Student: Which surface of the target, an ESAT-6-like protein from Eubacteriales, does this 94-residue minibinder cover?

Target: MALKMDFEEVKGFGTNIKAKSEEVTNLQNFLNQVVNEQLPGIWQGQGYEGFQQRVREMAPSFEAMRQLITDIGDGVIKNAEAYQEFDTTIGSKNRN

Starting binder: SEEEKEEARKLKLAKILKLFVIAMLTVASLLLSAKGVKKAEEKKKIVEKMDGPEDADKAQELAFGLLKAFDGFDKTKSEKPFDDFFDFFDRVVQ

Tutor: A largely hydrophobic face, made of the target's helical residues L27, F30, L31, V34, F51 and M58, along with I42 and W43 in a loop. The binder lays helices 1 and 3 against it. All the structures and binding outcomes we discuss are computed, not measured.

Student: The first trial is L19K in helix 1, where the leucine rests on target F30. After this edit, how well does the binder bind?

Tutor: Probably better than before, by prediction, so L19K is carried forward. The lysine still meets F30, and binder V27 gains contact with target M65. This position may suit a side chain with a polar end to offer to water.

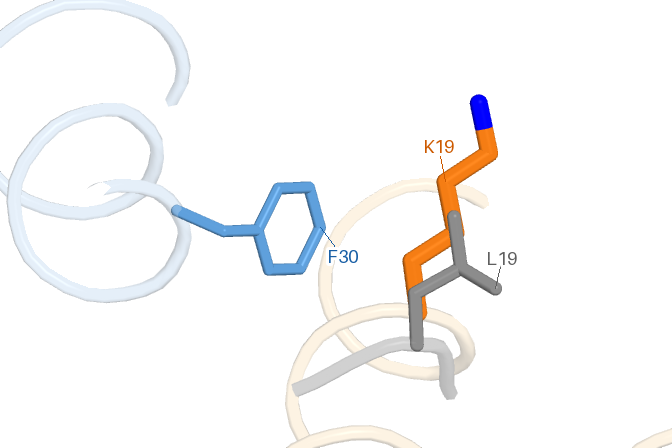
L19K beside target F30, with the old side chain gray, the new one orange and the target residue blue. Here and below, any dashes link polar atoms that lie close in one sampled model; the text counts only contacts that most of the models share.

Student: Binder A63, in helix 3, touches target F51. Does the A63V variant bind less or more avidly than the running best?

Tutor: Less avidly, the prediction says, so alanine stays. Valine makes no lasting target contact, and several helix 1 contacts rearrange. Its branched side chain may fit poorly here and shift the binder.

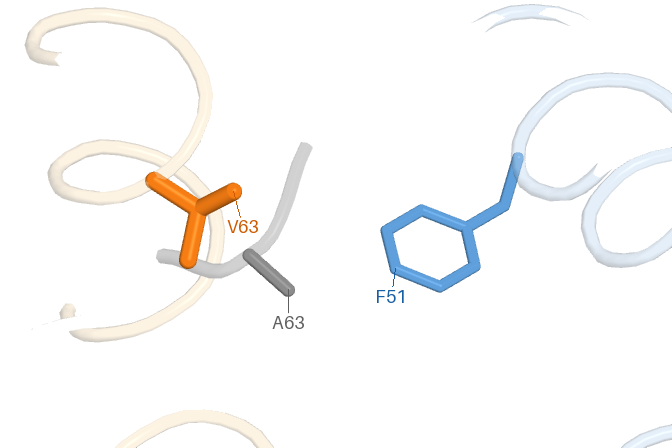
A63V with target F51.

Student: Binder M24, in helix 1, lies against target L31 and M58. Would M24F disrupt binding?

Tutor: Yes, predicted binding weakens, and methionine stays. The ring keeps both partners and adds target L27 and F62, but among other shifts, binder F20 loses target V34 and V55. The extra bulk seems to gain contacts at its neighbors' expense.

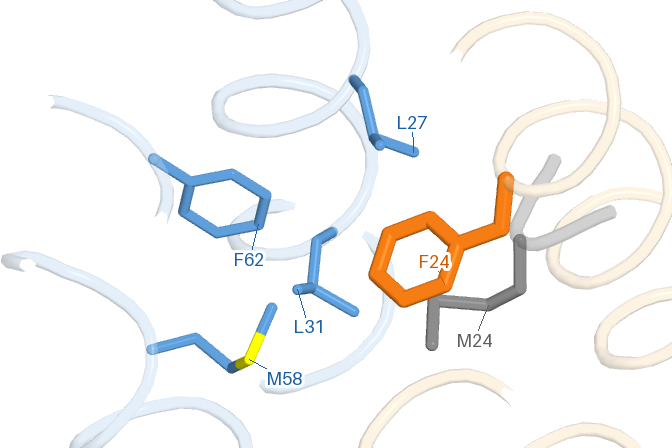
M24F among target L27, L31, M58 and F62.

Student: Binder K68, in helix 3, has no stable contact with the target. How well does the binder do after K68N?

Tutor: It is expected to bind better, and K68N joins L19K. Asparagine hydrogen-bonds to target R54, although binder F64 loses contact with target G47 and R54. The new bond may help, as may removing a positive charge near the arginine.

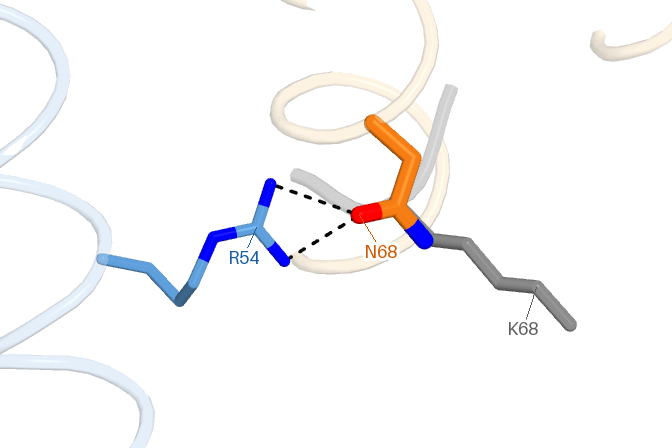
K68N with target R54.

Student: Back to binder K19, which sits on target F30. Does K19Y bind less or more avidly?

Tutor: About equally in the model, so lysine remains. Tyrosine only grazes F30, which suggests that close packing here matters little. Like lysine, it has the polar tip that leucine lacks.

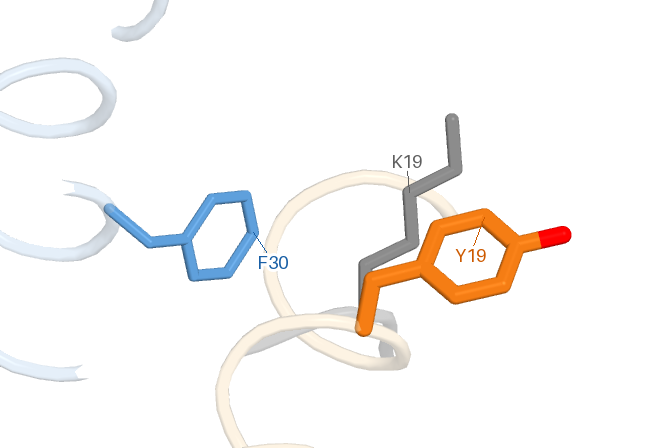
K19Y with target F30.

Student: Binder L67, in helix 3, nestles among target F51, R54, V55 and M58. Would L67W disrupt binding?

Tutor: Yes, predicted binding suffers badly, and leucine stays. The variant cannot be placed reliably on the target, so its contacts are unknown. Tryptophan is probably too large for this space.

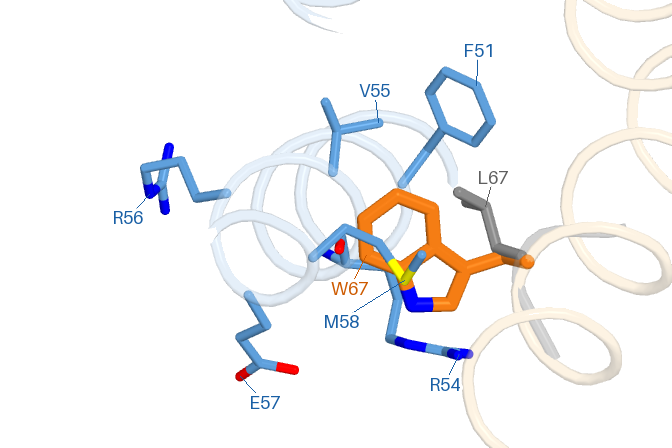
L67W laid onto the earlier design's pose, with target F51, R54, V55, R56, E57 and M58.

Student: Binder K12, in helix 1, leans on I42 in the target's loop. How good is binding after K12M?

Tutor: It is predicted to be about as good as before, so the edit is set aside. Methionine also touches I42, presumably doing what the lysine's carbon chain already does.

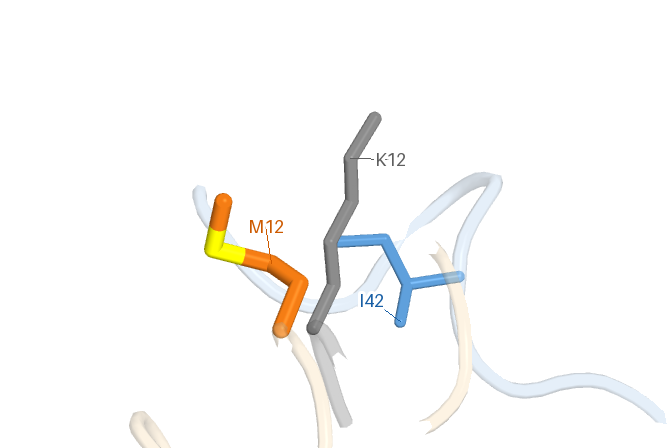
K12M with target I42.

Student: Binder L17, also in helix 1, contacts target W43. Is the L17E variant a less or more avid binder?

Tutor: Far less avid, by computation, so leucine is retained. No trustworthy arrangement of the complex emerges. The likely cost is burying a negative charge against an aromatic surface, away from water.

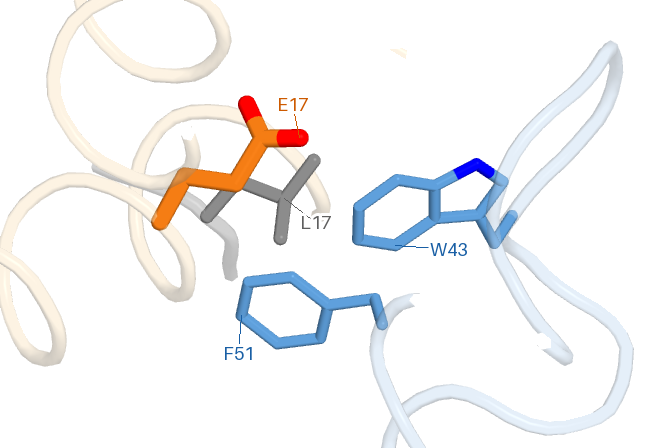
L17E with target W43 and F51.

Student: Binder F20, one turn along, reaches target L31, V34, F51 and V55. Would F20V disrupt binding?

Tutor: No, it greatly enhances predicted binding, and the running best becomes L19K+F20V+K68N. Valine sits against target F30, L31 and V34. Binder M24, F64 and D71 gain contact with target L27, R54 and M58 respectively, while binder L67 loses target V55. A smaller side chain may let both helices settle more comfortably.

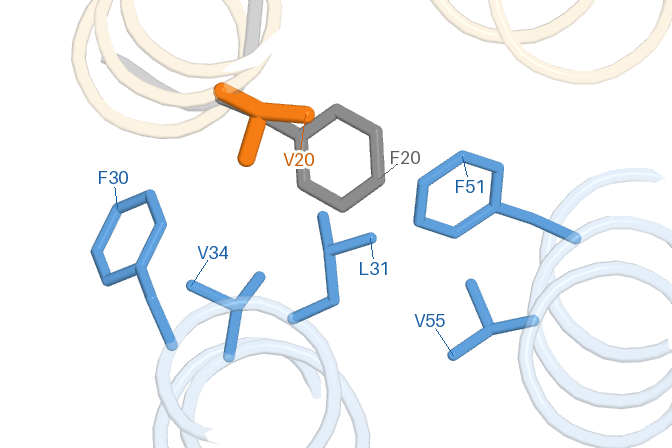
F20V among target F30, L31, V34, F51 and V55.

Student: Binder F73, in helix 3, rests on target L68. After F73Q, how well does it bind?

Tutor: About as well as before, according to the model, and phenylalanine stays. Glutamine hardly reaches L68, so that contact seems to contribute little.

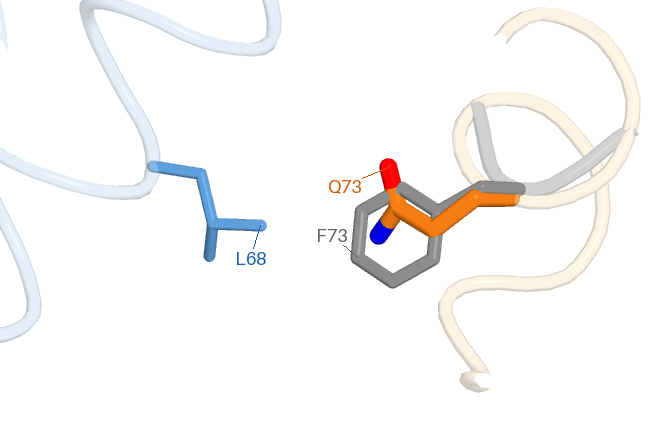
F73Q with target L68.

Student: Binder V27, in helix 1, meets target V24 and L27. Does V27L bind less or more avidly than the running best?

Tutor: The two are predicted to be about equal, so valine stays. Leucine adds target E23 to those partners, while binder A63 loses target F51. There appears to be room for an extra carbon, but little reward.

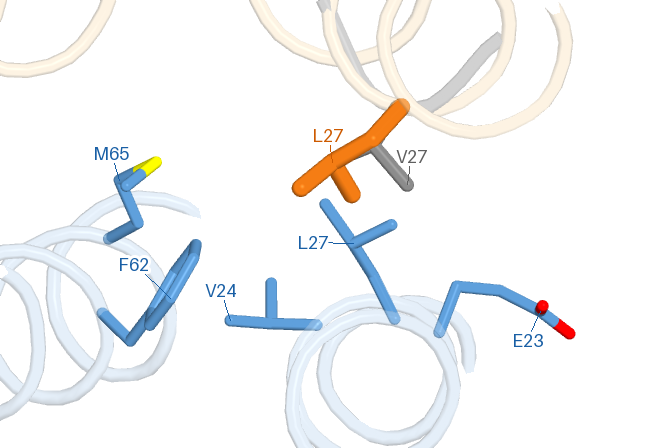
V27L among target E23, V24, L27, F62 and M65.

Student: Binder L67 now touches target F51 and R54. Would L67M disrupt binding?

Tutor: No, modelled binding looks undisturbed, though the edit is not adopted. Methionine keeps both partners, reaches target M58 and has a backbone hydrogen bond with R54. Binder D71 trades M58 for a salt bridge to target R54 and a hydrogen bond to target S61, while binder A63 and F64 lose target F51 and W43 respectively. The gains and losses may cancel.

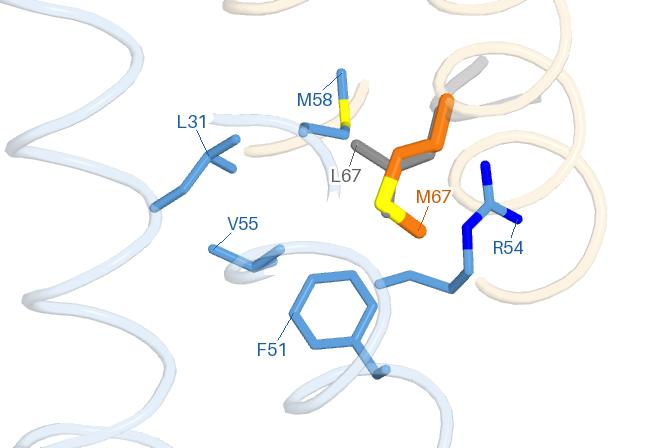
L67M among target L31, F51, R54, V55 and M58.

Student: In the running best, D71 of helix 3 lies against target M58. How does binding fare after D71G?

Tutor: It is expected to be much the same, and aspartate stays. Glycine only brushes target M58 and S61, so the aspartate's packing is probably dispensable.

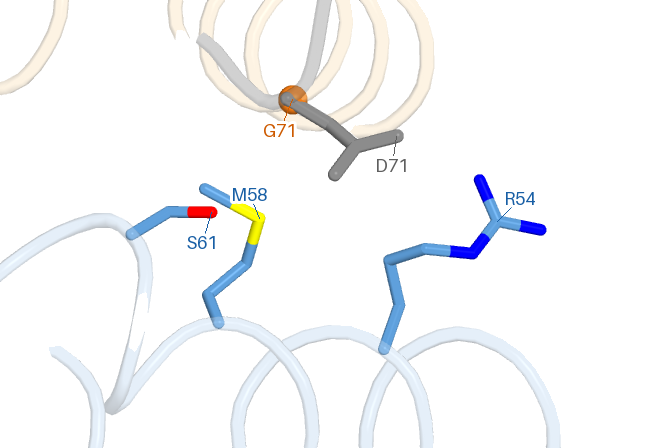
D71G with target R54, M58 and S61.

Student: L67I replaces the binder leucine on target F51 and R54 with its isomer. Is binding less or more avid?

Tutor: About equally avid in the prediction, so leucine remains. Isoleucine holds both contacts and adds target M58. Binder D71 forms a salt bridge with R54, while binder F64 loses touch with it. Similar size and hydrophobicity seem to be enough.

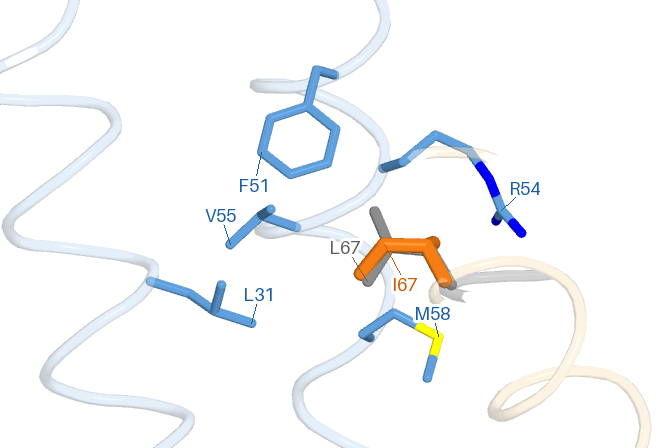
L67I among target L31, F51, R54, V55 and M58.

Student: Would L67N, at that same contact with target F51 and R54, disrupt binding?

Tutor: Yes, computed binding falls sharply, and the edit is dropped. Asparagine touches target R54 and M58 but not F51, and other shifts include binder L13 losing target I42. Although close to leucine in size, a polar amide is probably a poor partner for this hydrophobic patch.

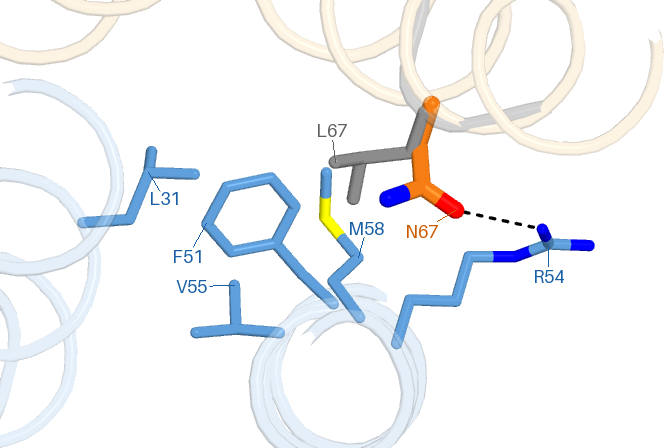
L67N among target L31, F51, R54, V55 and M58.

Student: Binder R9, in helix 1, rests against target I42 and hydrogen-bonds to its backbone. After R9L, how well does the binder bind?

Tutor: Probably about as well as before, going by the prediction, so arginine stays. Leucine touches I42 without the hydrogen bond, and binder A63 and F64 lose target F51 and W43 respectively. The contacts do not explain why these losses cost so little.

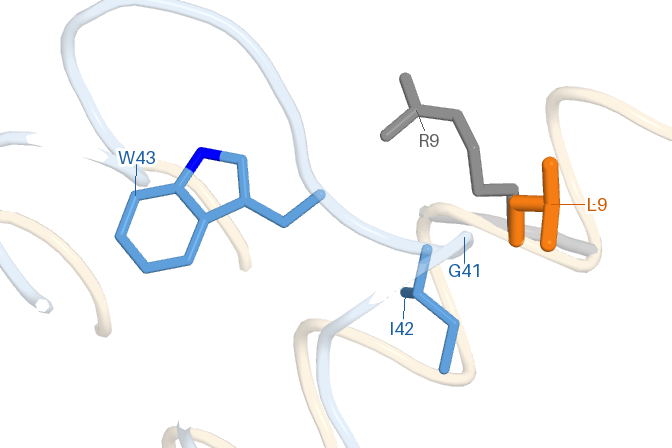
R9L with target G41, I42 and W43.

Student: Which design ranks best overall?

Tutor: L19K+F20V+K68N, which is predicted to bind far better than the start.

Its sequence: SEEEKEEARKLKLAKILKKVVIAMLTVASLLLSAKGVKKAEEKKKIVEKMDGPEDADKAQELAFGLLNAFDGFDKTKSEKPFDDFFDFFDRVVQ

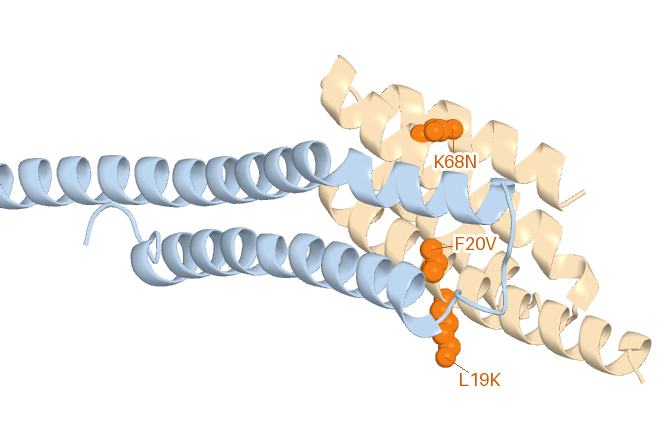
The whole final complex, with the target pale blue, the binder pale orange and the side chains changed by L19K+F20V+K68N as orange spheres.

Student: What does this target want from a binder?

Tutor: The predictions favor a hydrophobic face with carefully sized side chains. On binder helix 1, that means leucine at 17 against target W43, a compact valine at 20 against target F30, L31 and V34, and methionine rather than phenylalanine at 24. On helix 3, it means a small alanine at 63 and a medium nonpolar residue at 67, whether leucine, isoleucine or methionine, both beside target F51. Binder L13, I16, F64 and F70 also line the interface, though no trial tests them.

Around that core, the predictions favor asparagine at binder position 68 to pair with target R54, and a polar-tipped residue at binder position 19. Binder positions 9, 12, 27, 71 and 73 each tolerate the one substitution tried. What to avoid in the binder is a bulky ring at 20, 24 or 67, valine at 63, a negative charge at 17 and a polar amide at 67.